# Fitting an antibody Fv to Xenopus thioredoxin

The surface around the active-site cysteines of a thioredoxin poses an awkward chemical problem. It is shallow, and it mixes nonpolar side chains with charges and exposed backbone, so a binder must displace water while compensating for the hydrogen bonds that water supplied. The target here was thioredoxin from Xenopus, and the binder was an antibody Fv.

Target sequence: MNQVNDCDELDCVLKKSGRKLVVVALSSKRCGYCKLTTPYLESLIQHMPDVVFIKADVSESQELLEKFKCTGLPAFHFFHNNNRVYFFQGANTEFLGKKIQELRRLCN

Starting Fv: VH: QVQLQESGPGLVKPSQTLSLTCTVSGYSITGVYFWNWIRQHPGKGLEWIGYILANGETDYNPSLKSRVTISRDTSKNQFSLKLSSVTAADTAVYYCARKSYNSAYWGQGTLVTVSS VL: DVVMTQSPLSLPVTLGQPASISCRSSQSLSLGNGNTYLEWFQQRPGQSPRLLIYGVSNRASGVPDRFSGSGSGTDFTLKISRVEAEDVGVYYCYQGFILPATFGQGTKLEIK

Computed backbone of the complex, before any changes:
Amino acid sequence: MNQVNDCDELDCVLKKSGRKLVVVALSSKRCGYCKLTTPYLESLIQHMPDVVFIKADVSESQELLEKFKCTGLPAFHFFHNNNRVYFFQGANTEFLGKKIQELRRLCN
Amino acid sequence: QVQLQESGPGLVKPSQTLSLTCTVSGYSITGVYFWNWIRQHPGKGLEWIGYILANGETDYNPSLKSRVTISRDTSKNQFSLKLSSVTAADTAVYYCARKSYNSAYWGQGTLVTVSS
Amino acid sequence: DVVMTQSPLSLPVTLGQPASISCRSSQSLSLGNGNTYLEWFQQRPGQSPRLLIYGVSNRASGVPDRFSGSGSGTDFTLKISRVEAEDVGVYYCYQGFILPATFGQGTKLEIK
């Protein structure tokens, strides 16, 4: 899963993604449940070539922390055509997976 | 239907390495869960030892980190605990457990006694 | 490390009466105002632990509705509205949000 380290890298990925759903996973080194959700998203990549998955470590970038106004981890921001279309915060991988499937269908 | 079963020697001598295996049935250990080792000292509470993740990464309790290794054999659907240089203080019931945000499946536990 | 402190450590209860167990964490189990990752486990005599409550107040699958969890910040409570004989055992609060994962000392619930 590709990692972005600042807003410029994030903007570059969003521009390159076209009409694909983009899932931005916020994490930190001290986030215990990020250790669950990150591998979960990685397990989806090979089955979802139509979805762009990126990781952003907010513990190493104040810029990303402020941009997303992060109030909890793990957190997931969903983009389509450079617009945020959904936000989810939590560690429920079953819900996360269902939401990704729902949103990818709507982005087709 | 997920079942976890601990196995290994029940008696280990001081200074040796405690070695346990968790055999998982009904689900692949490559699944995205925390694959934990947890122990319970006689008459005391539970202590987290560490886990191995779906991608093979591990995290350990800092109190044990210098002595602990968790590994896996995906072909046998097993993950294992090694704890080196044991003392009587390592006598405990050892559990393996599969955990997510909203679920947990534990093995039955196995008593390991460290005694000369 | 996040220290989880339970009280009481021993809880004798009359059948059919309510029971309440407190847990305090030494640090917040959330980042900001987001989800709080506090869990409760039950260990019946001679059995492995089982998950009762996750995310402060959500009952795990198969857990009777007489069990409820509440709390915020660093103070959390497990309640049993009417204690049954099968509720005898040790109850642990737990956090896996800030590594290392840590348990409370346990509260032994007994029927008096």

All structures and binding changes were computed from modelled interfaces, and none was measured. Residues are numbered sequentially along each chain, not by an antibody convention. Each mutant was compared with its parent, the best design up to that point.

(1) The sequence containing heavy-chain Ser100Leu and light-chain Ile98Phe was predicted to bind more loosely than the starting Fv. The mutations added nonpolar bulk to CDR-H3 and CDR-L3, respectively. Neither parent nor mutant could be placed reliably on the target, so the loss could not be traced to a contact or to either mutation alone.

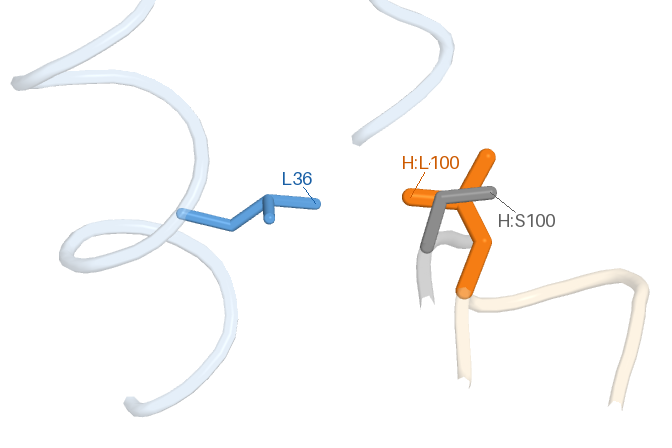
Heavy-chain Ser100Leu near target Leu36, with the old side chain in gray, the new one in orange and the target in blue. Only one of the repeated predictions is pictured each time, with dashes for its possible hydrogen bonds; a bond that most other predictions lack is treated as absent in the text.

(2) Predicted binding by the heavy-chain Ala54Asp mutant trailed that of the parent. A methyl side chain in CDR-H2 became a charged one, which is costly to strip of water, but the docking remained too uncertain to establish a cause. The starting Fv stayed the parent.

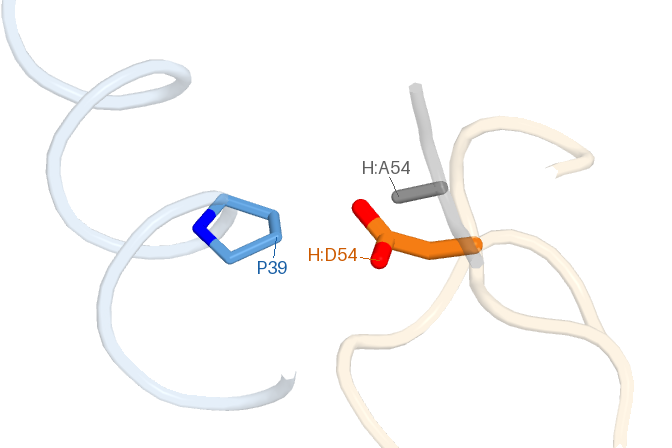
Heavy-chain Ala54Asp near target Pro39.

(3) The calculation for light-chain Gly96Met with Phe97Trp gave far tighter binding, and a defined complex emerged. In CDR-L3, Met96 lay against target Gly32 and Tyr33, while Trp97 touched target Leu73 and made a backbone-to-backbone hydrogen bond with target Gly32. The larger side chains probably supplied a nonpolar fit beside the active site. This comparison could not divide the credit between them, and both were carried forward.

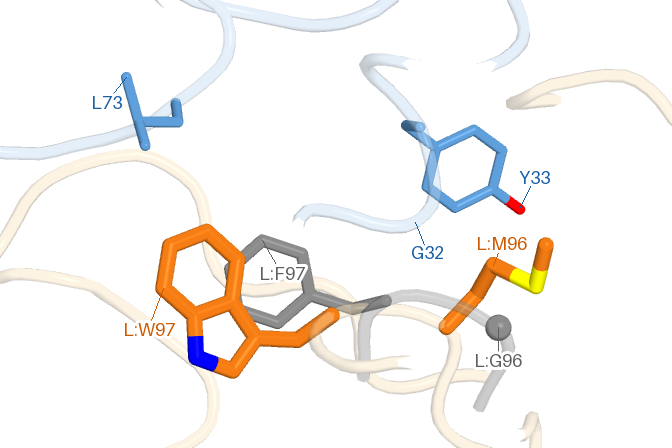
Light-chain Gly96Met and Phe97Trp with target Gly32, Tyr33 and Leu73.

(4) Here light-chain Thr36Gly lowered predicted binding. Neither residue at this CDR-L1 position kept a persistent contact with the target. However, nearby light-chain Gly34 lost its backbone hydrogen bond with target Thr71, although heavy-chain Val32 gained contact with target Leu36. An extra glycine may have loosened a loop that threonine had helped to shape.

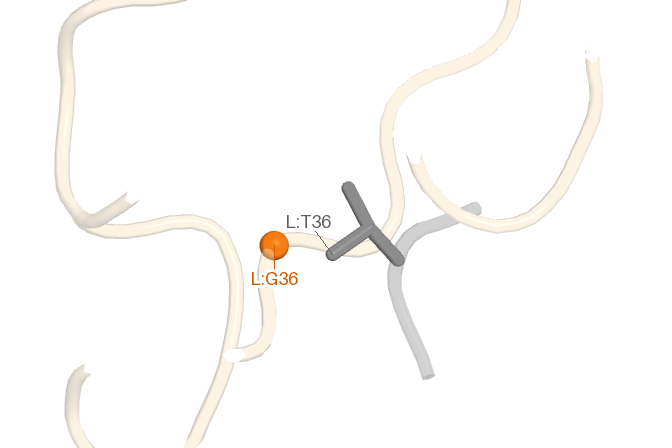
Light-chain Thr36Gly, with no target residue close enough to draw.

(5) With light-chain Asn35Phe, modelled binding worsened. The CDR-L1 asparagine had rested against target Gln89 and hydrogen-bonded to its backbone. Phenylalanine did neither, instead forming a backbone hydrogen bond with target Thr71. Among other shifts, light-chain Leu31 left target Cys70 and Thr71. The new contacts apparently did not repay the loss of the amide and the neighbouring packing.

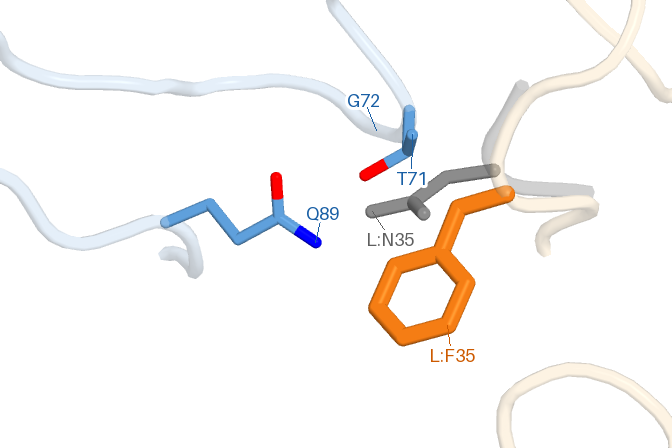
Light-chain Asn35Phe with target Thr71, Gly72 and Gln89, the parent superimposed on the mutant's pose.

(6) The sequence containing light-chain Asn33His was predicted to hold the target more loosely. Both residues only grazed target Thr71 from CDR-L1, and heavy-chain Val32 gained contact with target Leu36. These contacts did not explain the decline.

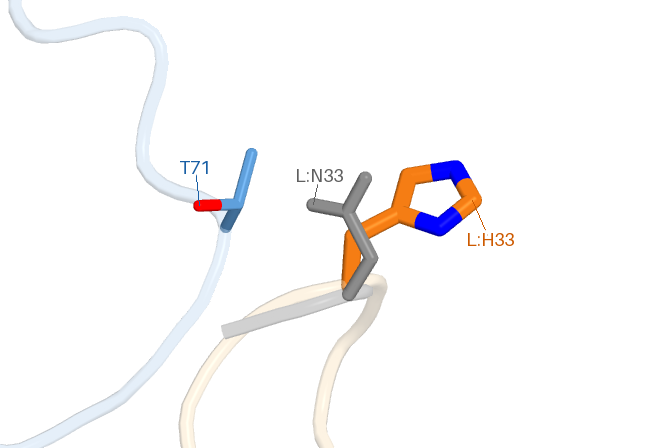
Light-chain Asn33His beside target Thr71.

(7) Computed binding by the heavy-chain Tyr101Asp mutant fell short of the parent's. The CDR-H3 tyrosine had covered target Tyr33, Ala91 and Asn92. Aspartate kept the first two contacts and hydrogen-bonded to the backbone of target Ala91, but no longer reached Asn92. Heavy-chain Val32 also left target Pro39, and light-chain Gly32 lost its backbone bond with target Thr71. A broad ring seemed to suit this patch better than a short, charged group, even one that added a hydrogen bond.

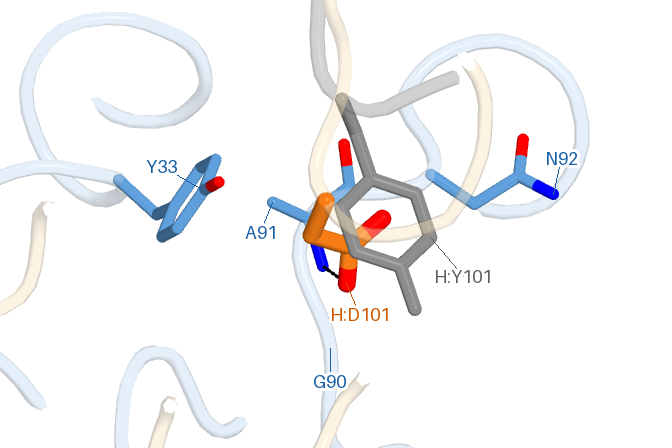
Heavy-chain Tyr101Asp with target Tyr33, Gly90, Ala91 and Asn92.

(8) Weaker binding was computed for light-chain Trp97Phe. This reversion preserved the backbone hydrogen bond with target Gly32 but lost the contact with target Leu73, while contacts shifted in CDR-H1 and CDR-L1. It isolated a contribution from tryptophan, probably the longer reach of its indole ring. The complex remained defined with light-chain Met96 as the only change from the start, suggesting that methionine helped to seat the Fv. The parent kept both residues.

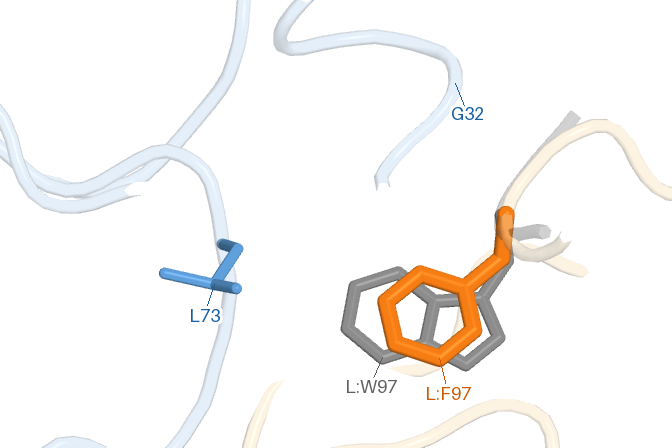
Light-chain Trp97Phe with target Gly32 and Leu73.

(9) Here heavy-chain Phe34Ile raised predicted binding. Both CDR-H1 side chains touched target Tyr33, Lys35 and Leu36, so the new contacts lay elsewhere. Heavy-chain Tyr101 hydrogen-bonded to target Asn92, light-chain Asp1 formed a salt bridge with target Arg30, and light-chain Tyr37 met target Pro74, although light-chain Gly32 lost its backbone bond with target Thr71. The smaller, still nonpolar isoleucine may have let both chains settle more favorably. This mutant became the parent.

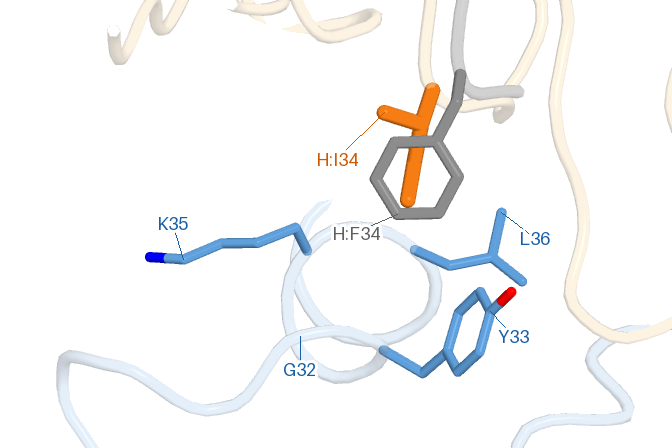
Heavy-chain Phe34Ile with target Gly32, Tyr33, Lys35 and Leu36.

(10) For light-chain Leu31Phe, modelled binding worsened sharply. The CDR-L1 leucine had touched target Cys70 and Thr71, and phenylalanine also reached target Gly72 and Leu73. Yet light-chain Asp1, Tyr37 and Met96 lost their respective contacts with target Arg30, Pro74 and Gly32. The rigid ring probably gained its local contacts at the expense of the wider fit.

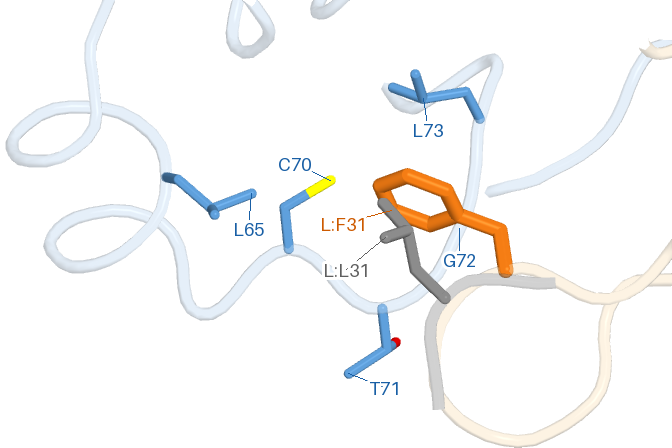
Light-chain Leu31Phe with target Leu65, Cys70, Thr71, Gly72 and Leu73.

(11) The sequence containing light-chain Asn35Phe, now built on the newer parent, was again predicted to bind more loosely. Phenylalanine stayed against target Gln89 but lacked asparagine's hydrogen bond to it. The salt bridge to target Arg30 disappeared, heavy-chain Ile34 left target Tyr33, and light-chain Met96 left target Gly32. In both backgrounds, the ring appeared to disturb packing beyond its own position.

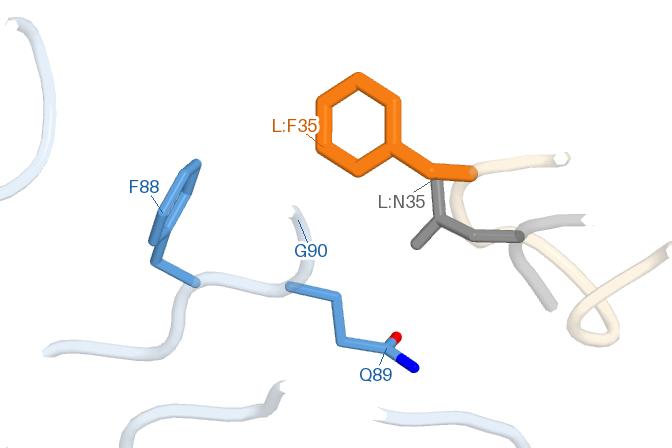
Light-chain Asn35Phe with target Phe88, Gln89 and Gly90.

(12) Predicted binding by the mutant combining heavy-chain Val32His and light-chain Leu31Phe lagged far behind the parent's. In CDR-H1, histidine kept valine's contact with target Tyr40 but not with Pro39. The phenylalanine left target Thr71 and lay against target Val58, Leu65, Cys70 and Leu73. Light-chain Met96 gained a backbone bond with target Gly32, but the salt bridge to target Arg30 and some packing on target Tyr33 and Pro74 were lost. Because Leu31Phe alone had already caused a large predicted loss, the effect of histidine remained unresolved.

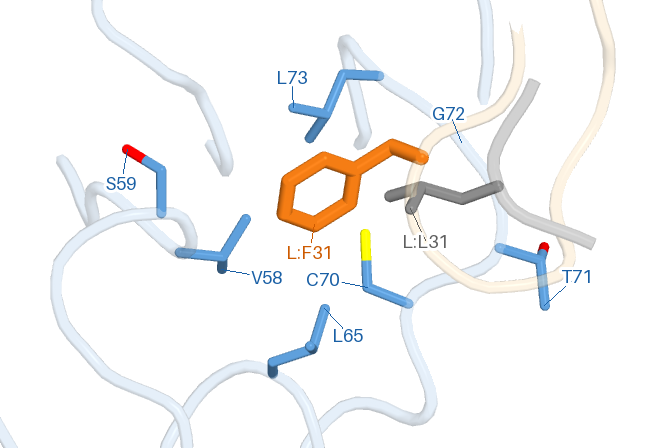
Light-chain Leu31Phe among target residues including Val58, Leu65, Cys70 and Leu73.

(13) The calculation for light-chain Gly34Lys gave weaker binding. The CDR-L1 glycine had made a backbone-to-backbone hydrogen bond with target Thr71, whereas lysine found no lasting partner. The salt bridge to target Arg30 and some packing on target Gly32 and Lys35 also vanished. Glycine adopts backbone angles that other residues resist, and this turn may have needed them.

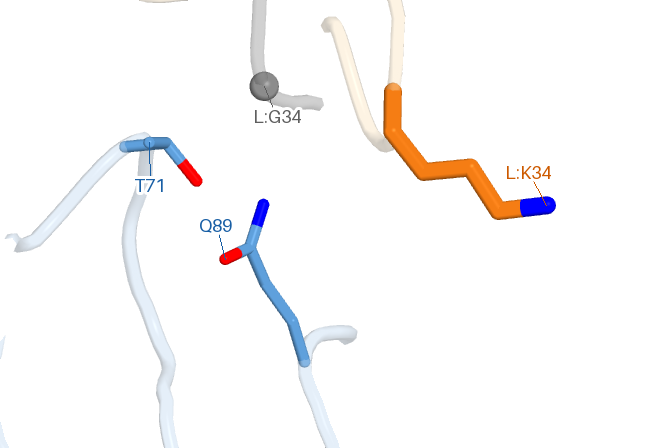
Light-chain Gly34Lys with target Thr71 and Gln89.

(14) Here light-chain Leu99Asp greatly lowered predicted binding. The CDR-L3 leucine had nestled against target Arg30, Gly32 and Lys35, with its backbone hydrogen-bonded to that arginine. Although aspartate might seem a match for these basic residues, the mutant had no dependable placement on the target. Leucine's nonpolar packing had probably positioned and sheltered the backbone bonds.

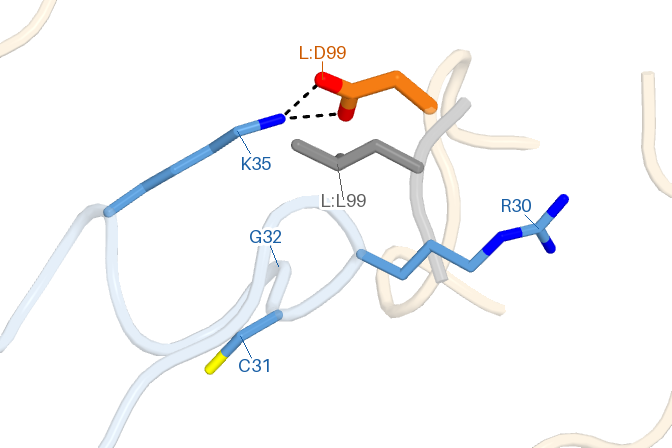
Light-chain Leu99Asp with target Arg30, Cys31, Gly32 and Lys35.

(15) With heavy-chain Val32Phe, modelled binding improved. Phenylalanine retained valine's contacts with target Pro39 and Tyr40 and extended along the helix to Ser43. The added coverage apparently outweighed the loss of the hydrogen bond between light-chain Asn35 and target Gln89. The mutation was kept.

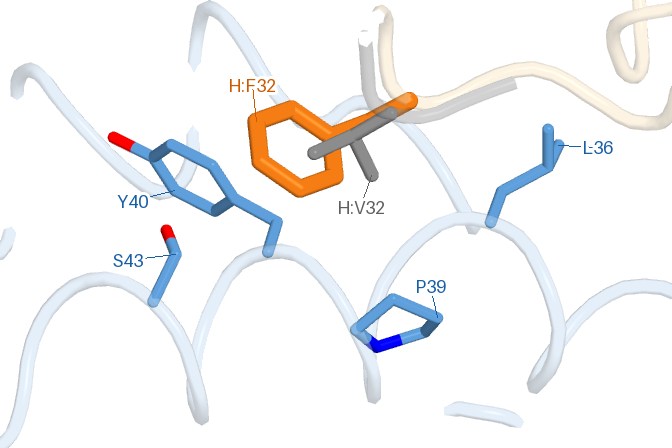
Heavy-chain Val32Phe with target Leu36, Pro39, Tyr40 and Ser43.

The best design combined heavy-chain Val32Phe and Phe34Ile with light-chain Gly96Met and Phe97Trp. Its interface was modelled with confidence, and it was predicted to bind far more tightly than the starting Fv.

Final Fv: VH: QVQLQESGPGLVKPSQTLSLTCTVSGYSITGFYIWNWIRQHPGKGLEWIGYILANGETDYNPSLKSRVTISRDTSKNQFSLKLSSVTAADTAVYYCARKSYNSAYWGQGTLVTVSS VL: DVVMTQSPLSLPVTLGQPASISCRSSQSLSLGNGNTYLEWFQQRPGQSPRLLIYGVSNRASGVPDRFSGSGSGTDFTLKISRVEAEDVGVYYCYQMWILPATFGQGTKLEIK

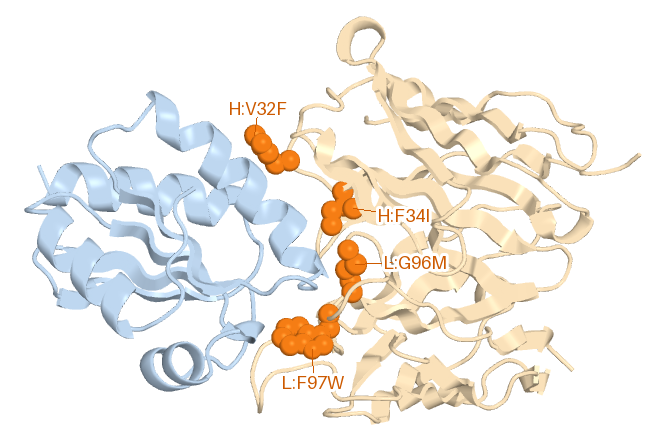
The final complex, with the target in pale blue, the Fv in pale orange and side chains that differ from the start as orange spheres.

For this target, the predictions favored a nonpolar CDR-L3 beside the active site, with light-chain Met96 on target Gly32 and Tyr33, Trp97 reaching target Leu73, and Leu99 combining packing with backbone bonds at target Arg30. Along the adjoining helix, they favored an aromatic ring at heavy-chain position 32 but a smaller aliphatic group at 34. Heavy-chain Tyr101 spanned target Tyr33 and the loop bearing Ala91 and Asn92. Polar contacts, not tested by mutation, completed the modelled interface: heavy-chain Glu57 paired with target Lys35, light-chain Asp1 paired with target Arg30, and heavy-chain Lys99 and light-chain Glu39 hydrogen-bonded to target Tyr33.

Near target Thr71 and Gln89, the predictions favored keeping light-chain Leu31, Asn33, Gly34, Asn35 and Thr36. They disfavored added bulk or an extra glycine in that loop, and aspartate in place of heavy-chain Tyr101 or light-chain Leu99. Larger side chains appeared useful where they extended the packing while leaving most of the surrounding interface intact.